# Side-chain swaps in a nanobody against cytochrome c oxidase assembly factor 6

The target is cytochrome c oxidase assembly factor 6 from Mesangiospermae.

Target sequence: MMPDVLAKGRASCYKARDAFYACLEKESDKKPTEIATVGLLYPSECKKSRAEFVNRCRPTWVKHFDRQYCARRRVQRLLDSDGSRRGPLSIPESSNPKP

Starting nanobody, numbered sequentially along the chain: DVQLVESGGGLVQPGGSLRLSCAASGFTSSIDLMGWFRQAPGKEREFIGSIFVSDGSTFYAVSEKGRFTISRDNSKNTLYLQMNSLRPEDTAVYYCYALVREGRISHPAYWGQGTLVTVSS

Predicted starting complex, target first:
Amino acid sequence: MMPDVLAKGRASCYKARDAFYACLEKESDKKPTEIATVGLLYPSECKKSRAEFVNRCRPTWVKHFDRQYCARRRVQRLLDSDGSRRGPLSIPESSNPKP
Amino acid sequence: DVQLVESGGGLVQPGGSLRLSCAASGFTSSIDLMGWFRQAPGKEREFIGSIFVSDGSTFYAVSEKGRFTISRDNSKNTLYLQMNSLRPEDTAVYYCYALVREGRISHPAYWGQGTLVTVSS
């Protein structure tokens, strides 16, 4: 594939990724009934954004991002355990995989 | 018996660099994730980044803007934080942490005692 096409594909994937995980944060009070990868569950309210994310990204990238999201939530629980931390951790852009 | 000991903190001028180390010992359970957070006086704990022990992949807080790099030396069981382009706002106590694999409810997260980094002219 040409370099310009690859860069546009990555941007499309990252936008869909961010939309899905933003949906998870928005709908955190909903029951997570749907199964993603690596043990991640998500609410049915995020099925559309999940489908777009899976459609726009390579499967190995989807698994990689789910793994990082789960780890970030574990770290968030650590930082919040004494009640001093507010808000969730963000996924850093430097962790994006090579296509 | 589990210990995480941070070192390498100190006084550095703005724009300078420091490398922090975290020596891990006494772990009997598999470590899944290691990483760094910091706390400045009067502020909440701030996530910096993590590394997956299994494959060495990393993720960082967005606020780092690529200035900090986490690496691990498996042979020495040592975690590193390379900090570049330091600013006064980076002044804080820096803590190393380890999260063991989930599946044991009684296994806690582990923190070190911290190492102070001061960025000032």
């Amino acid at each position: 594939m040409m370099p310009d096409v690859l860069a546009k594909g990555r941007a499309s994937c990252y936008k869909a990724r961010d939309a899905f995980y933003a949906c998870l944060e928005k709908e955190s009070d909903k029951k997570p009934t749907e199964i993603a990868t690596v043990g991640l569950l998500y609410p049915s309210e995020c099925k559309k954004s999940r489908a777009e994310f899976v459609n726009r990204c390579r499967p190995t990238w989807v698994k990689h991002f789910d793994r990082q999201y789960c780890a970030r939530r574990r770290v968030q629980r650590l930082l919040d355990s004494d009640g001093s931390r507010r808000g969730p951790l963000s996924i850093p852009e430097s962790s994006n995989p090579k296509p | 018996d589990v210990q995480l000991v941070e070192s390498g903190g100190g006084l550095v001028q703005p724009g300078g660099s420091l490398r922090l180390s975290c020596a891990a010992s006494g772990f009997t359970s598999s470590i899944d994730l290691m990483g760094w957070f910091r706390q400045a006086p009067g502020k909440e704990r701030e996530f910096i980044g993590s590394i997956f022990v299994s494959d060495g992949s990393t993720f960082y807080a967005v606020s780092e803007k690529g200035r900090f790099t986490i690496s691990r030396d498996n042979s020495k069981n040592t975690l590193y934080l390379q900090m570049n382009s330091l600013r006064p706002e980076d002044t804080a106590v820096y803590y190393c942490y380890a999260l063991v694999r989930e599946g044991r409810i009684s296994h806690p997260a582990y923190w070190g005692q911290g190492t102070l980094v001061t960025v000032s002219s």

All structures and binding outcomes here are model predictions, and experiments might show something different.

## D32->A and Y97->A

The mutant carrying D32->A and Y97->A ranks far worse than the starting design, which remains the incumbent. In that design, D32 of CDR1 forms a salt bridge with target R74, while Y97 of CDR3 rests against V75 and L78 on the target helix. Alanine supplies neither the charge nor the broad ring, so either loss could explain why the mutant has no reliable binding pose.

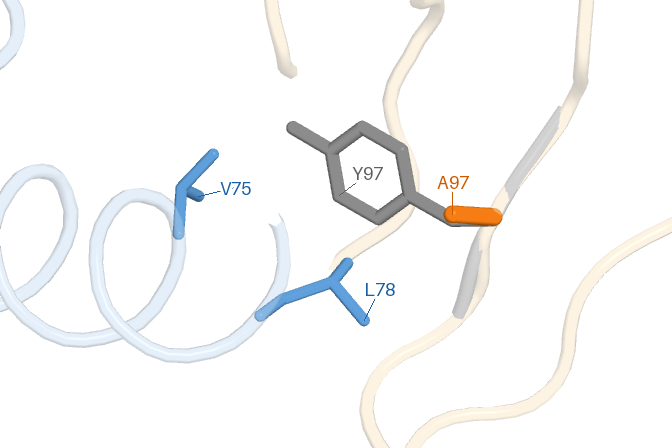
Y97->A beside target V75 and L78, with the mutant overlaid on the incumbent's pose, the old side chain gray, the new one orange and target residues blue. Throughout, dashed lines are the polar contacts of just the one model drawn; the text goes by what most predictions agree on, which may be fewer bonds.

## S54->Y and D55->W

Swapping S54->Y and D55->W in CDR2 is predicted to impair binding, and the incumbent stays. Binder D55 pairs with the charge of target R67, which S54 only grazes. The swaps remove the acid and may crowd the arginine with rings, although the mutant's placement is too uncertain to show this.

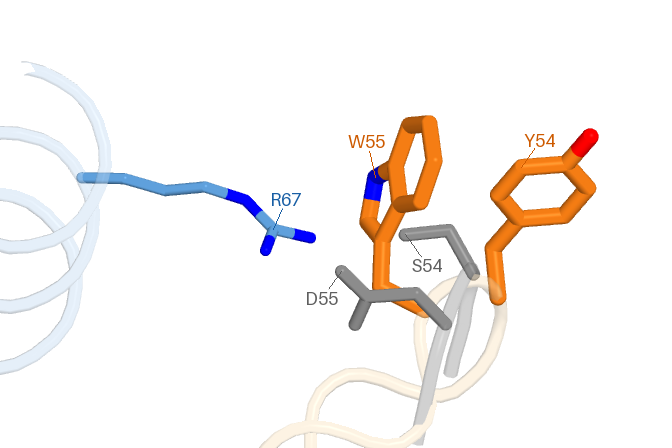
S54->Y and D55->W near target R67, overlaid on the incumbent's pose.

## E102->L, H107->I and P108->A

With E102->L, H107->I and P108->A, the nanobody ranks better and becomes the incumbent. None of the old CDR3 residues holds a steady contact with the target. Now I107 lies against target R74 and makes a backbone hydrogen bond to target I91, in a short strand. A108 brushes target L89, L102 remains unengaged, and binder L99 loses its packing against R74.

Isoleucine favors extended backbones and can cover the aliphatic part of an arginine. Position 107 is therefore a plausible source of the gain, though its effect is not isolated.

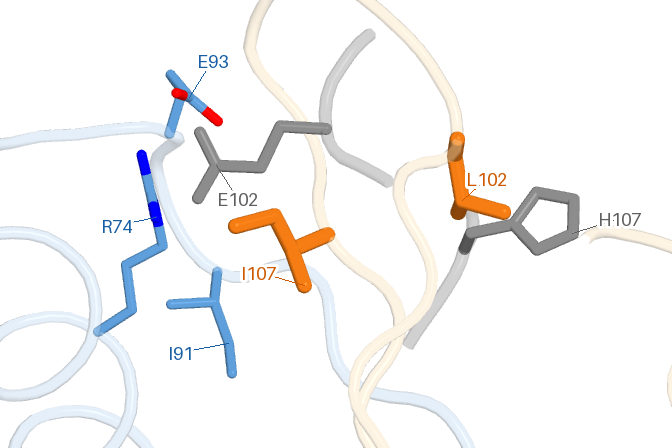
H107->I and E102->L with target R74, I91 and E93, the previous binder overlaid on the new pose.

## S57->T and L99->E

The calculation strongly disfavors S57->T with L99->E, so neither is kept. Binder S57 lightly touches target H64 and R67, and L99 sits at the edge of target R74, V75 and L78. The mutant cannot be placed with confidence. A charged glutamate beside the nonpolar valine and leucine may cost more than the nearby arginine repays.

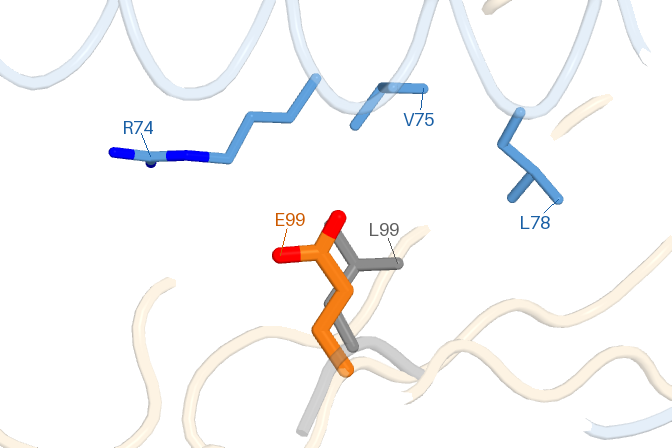
L99->E near target R74, V75 and L78, overlaid on the incumbent's pose.

## S54->Y and S106->Y

Combining S54->Y and S106->Y is expected to give a much weaker binder, and the incumbent stands. Its S54 hydrogen-bonds to target R67, and its S106 skims target I91. No dependable pose emerges with the tyrosines. Both mutants containing Y54 fare poorly, which suggests limited room there, but each also carries another swap.

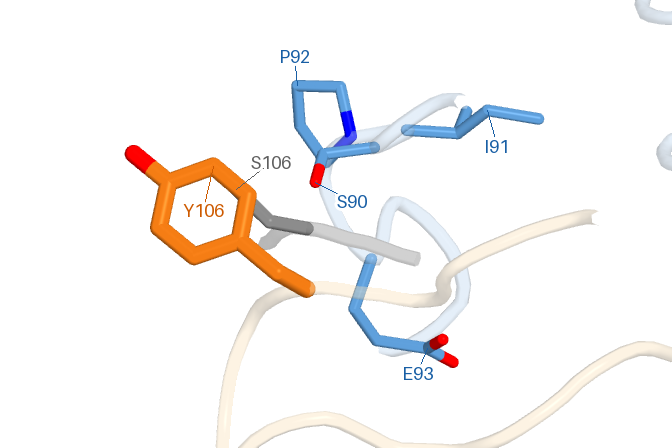
S106->Y alongside target S90, I91, P92 and E93.

## F52->S, R101->H and A108->F

The F52->S, R101->H and A108->F mutant ranks far worse and is dropped. In the incumbent, F52 of CDR2 covers target R67, Q68 and A71. Binder R101 forms a salt bridge with target E93, despite lying near the like charge of target R74, and A108 just reaches target L89. Losing the ring, losing the salt bridge or adding bulk could each matter, and the mutant's uncertain pose cannot separate them.

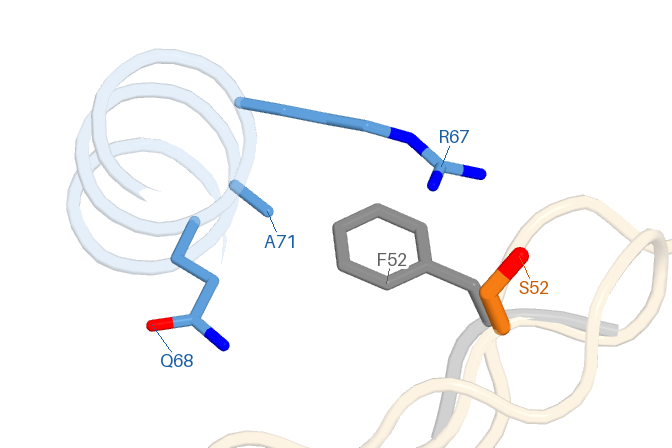
F52->S against target R67, Q68 and A71, overlaid on the incumbent's pose.

## F52->E and R104->K

Together, F52->E and R104->K are predicted to impair binding severely, leaving the incumbent in place. The lysine preserves the charge of a residue that only grazes target E93, so suspicion falls on the loss of the F52 ring from target R67, Q68 and A71. Glutamate could in principle pair with R67, yet no convincing complex forms. This patch appears to need packing more than an opposite charge.

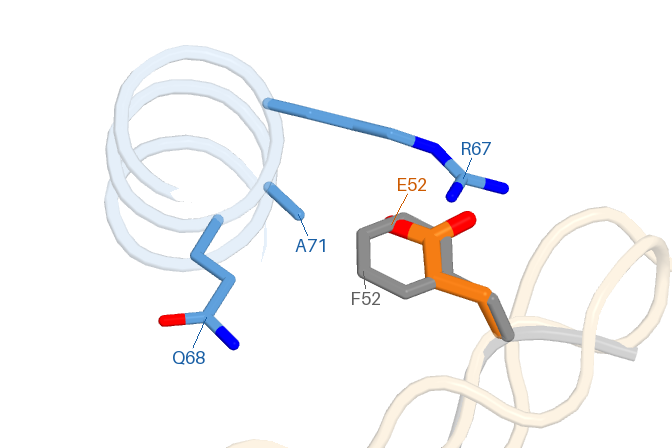
F52->E against target R67, Q68 and A71, overlaid on the incumbent's pose.

## I105->A and A108->I

The pair I105->A and A108->I is favored by the calculation and carried forward. Binder position 105 gives up a backbone hydrogen bond with target E93, retaining only light contact with target I91, P92 and E93. Meanwhile I108 settles against target P88 and S90, whereas alanine merely brushed L89. The added packing may outweigh the lost bond.

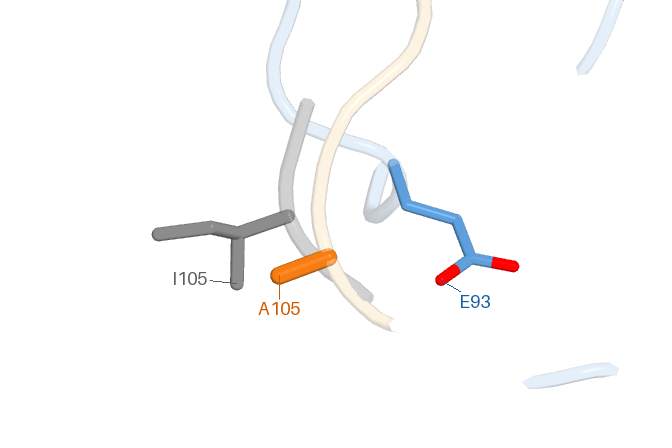
I105->A next to target E93.

## Y97->A and A105->G

Against the new incumbent, Y97->A with A105->G ranks far worse and is discarded. Binder A97 still meets target L78 but no longer reaches V75, and G105 has no steady contact. The pose also shifts: binder L33 moves from target A71 to R74, binder F37 picks up target V75 and L78, and binder R45 loses its packing and hydrogen bond with target L79. The nanobody may be rearranging around the gap left by the tyrosine.

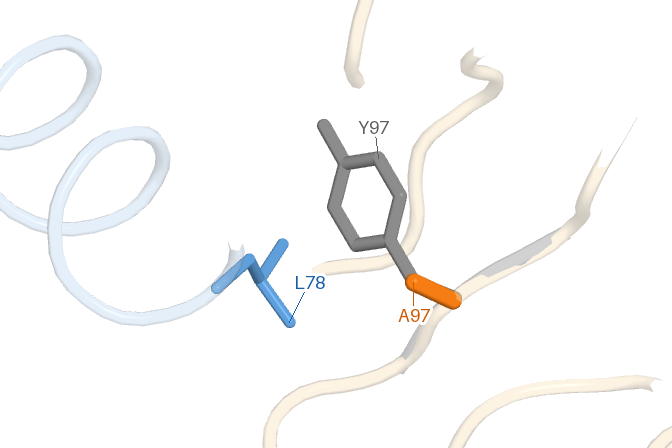
Y97->A beside target L78, the previous binder overlaid on the new pose.

## S57->W and A105->G

The mutant with S57->W and A105->G is expected to be a stronger binder and takes over as incumbent. Where serine only skimmed target R67, W57 lies against target H64 and F65 and hydrogen-bonds to Q68, although binder S54 loses its bond to R67. G105 keeps the same faint contacts as alanine. The indole, offering both an aromatic face and a hydrogen-bond donor, is thus the likelier contributor. Since glycine is tolerated here, Y97->A probably explains the preceding result.

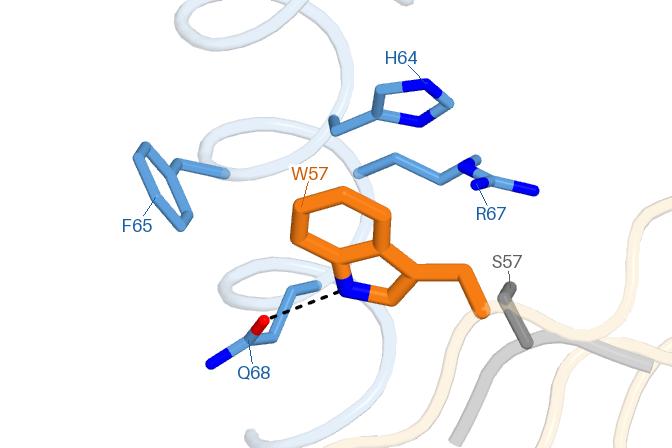
S57->W among target H64, F65, R67 and Q68.

## G105->R and Y110->T

Introducing G105->R and Y110->T is strongly disfavored, and both are set aside. In the incumbent, Y110 leans on target P88, a common pairing of aromatic and proline rings, while G105 lightly touches target I91 through E93. The mutant lacks a reliable pose. Threonine may cover the proline poorly, or arginine may fit badly despite the nearby acid.

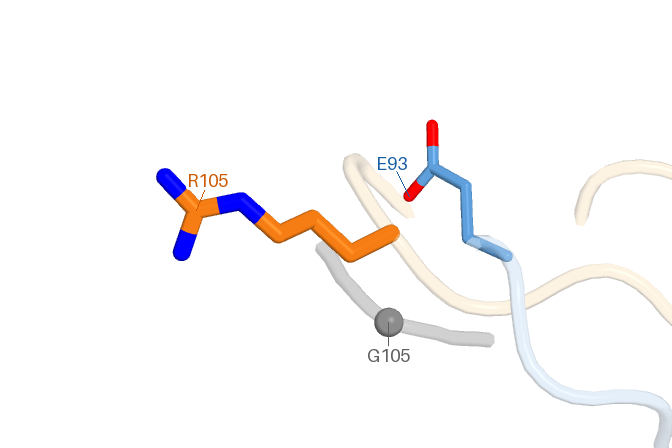
G105->R near target E93, overlaid on the incumbent's pose.

## F52->R and W57->S

A much weaker binder is expected from F52->R with W57->S, so the incumbent is retained. The swaps remove the rings that cover target R67, Q68 and A71 and target H64 and F65, respectively. Binder R52 might also repel target R67, though the modelled complex is too uncertain to confirm it.

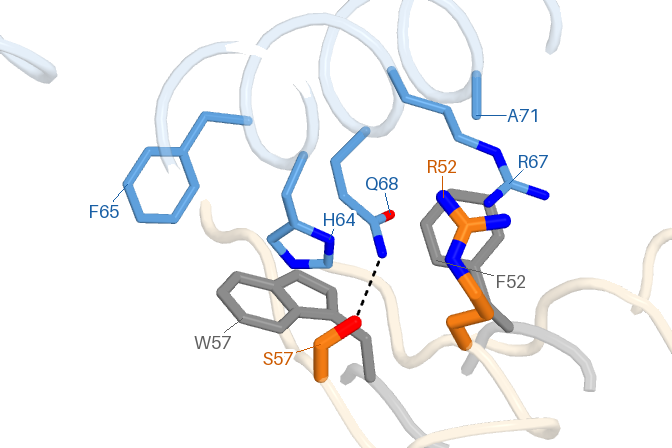
F52->R and W57->S with target H64, F65, R67, Q68 and A71.

## S50->G, S54->I and R101->F

The combination of S50->G, S54->I and R101->F ranks far below the incumbent and is not adopted. Binder S50 and S54 make only glancing contact with target V75 and R67, respectively, whereas R101 both packs and pairs its charge with target E93. Phenylalanine cannot keep that salt bridge. This is a plausible cause, but without a trustworthy pose, added flexibility or crowding in CDR2 remains possible.

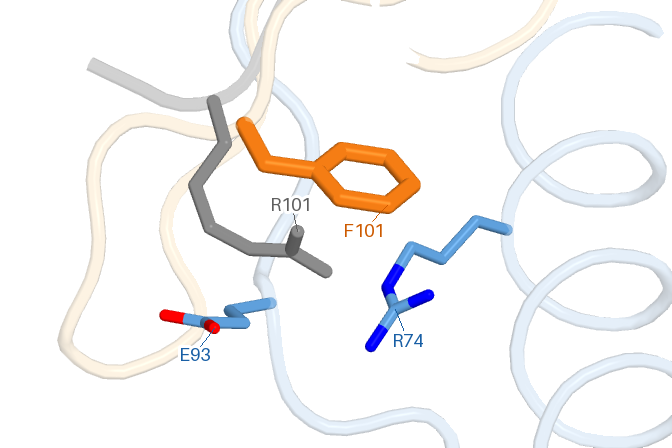
R101->F near target R74 and E93, overlaid on the incumbent's pose.

## F59->E and I107->L

The swaps F59->E and I107->L are predicted to weaken binding greatly and are rejected. Binder F59 spans target Q68, A71 and R72, while I107 fits against target R74, I91 and E93 and bonds to the I91 backbone. The mutant finds no clear placement. Glutamate sacrifices an aromatic surface, and leucine, branching farther from the backbone, may suit the strand pairing less well.

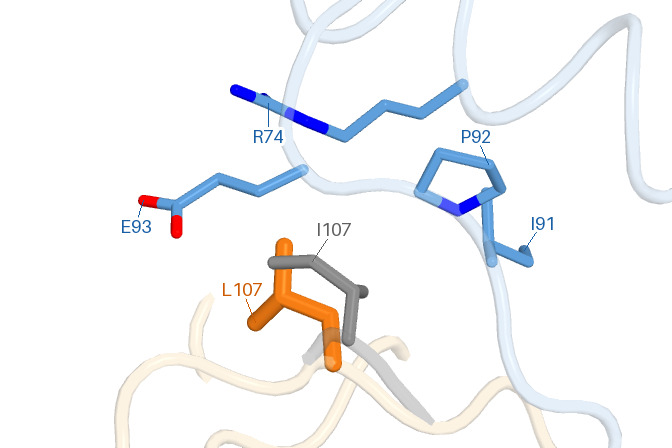
I107->L among target R74, I91, P92 and E93, overlaid on the incumbent's pose.

## F52->Q and I107->Q

The calculation heavily disfavors F52->Q with I107->Q, and the incumbent holds. Binder Q52 hydrogen-bonds to target R67 and Q107 to target R74, but the old packing disappears at both positions, along with the backbone bond to target I91. In the shifted pose, binder D32 gains a salt bridge with R74, L33 leaves target A71, and W57 slides from target H64 and F65 to R67 and Q68. The new polar contacts apparently cannot replace the lost fit.

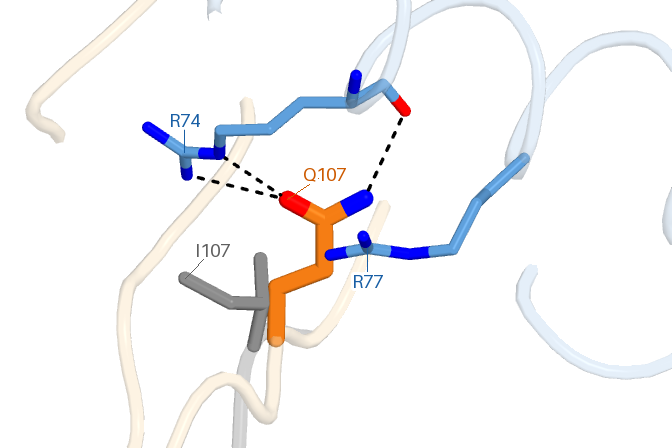
I107->Q with target R74 and R77, the previous binder overlaid on the new pose.

## L33->V and Y97->L

With L33->V and Y97->L, the mutant ranks far worse and is not kept. The incumbent's L33 contacts target A71, and its Y97 bridges target V75 and L78. The replacements are nonpolar but smaller, and yield no dependable pose, suggesting that reach and shape matter as well as hydrophobicity.

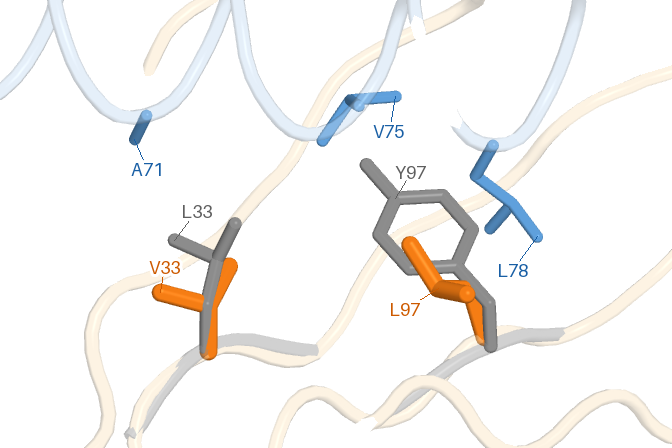
L33->V and Y97->L near target A71, V75 and L78, overlaid on the incumbent's pose.

## The resulting design and the target's preferences

The best design carries S57->W, E102->L, I105->G, H107->I and P108->I. It ranks far better than the start, and its interface is predicted with confidence.

Final sequence: DVQLVESGGGLVQPGGSLRLSCAASGFTSSIDLMGWFRQAPGKEREFIGSIFVSDGWTFYAVSEKGRFTISRDNSKNTLYLQMNSLRPEDTAVYYCYALVRLGRGSIIAYWGQGTLVTVSS

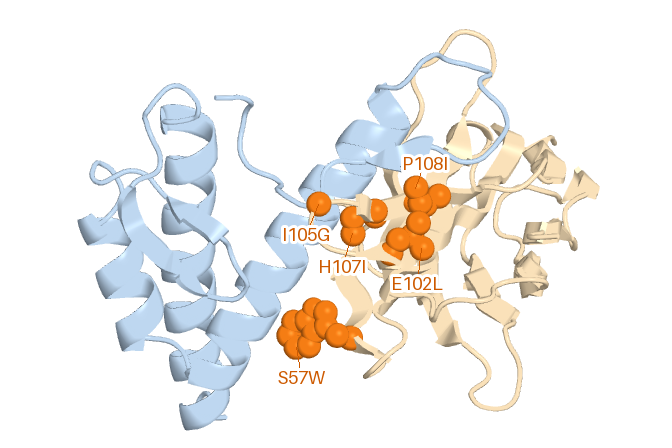
The whole final complex, with the target pale blue, the binder pale orange and side chains that differ from the start as orange spheres.

Along the target helix, the predictions favor broad aromatic coverage: binder W57 over H64 and F65, F52 and F59 around Q68 and A71, and Y97 across V75 and L78. Binder L33 and framework residues F37, R45, F47 and W111 extend this surface. Along the target strand, they favor isoleucines at binder positions 107 and 108, backbone pairing through I107 and A109, and the Y110 ring on target P88. The best design also keeps salt bridges from binder D55 to target R67 and from binder R101 to target E93.

The calculation disfavors mutants that trade interface rings for small, polar or charged side chains, remove those salt bridges, enlarge binder S54, or place an acid at binder position 99. Because every mutant combines swaps, these preferences are inferences, best supported at binder positions 52 and 97, where every mutant lacking the aromatic residue ranks far worse.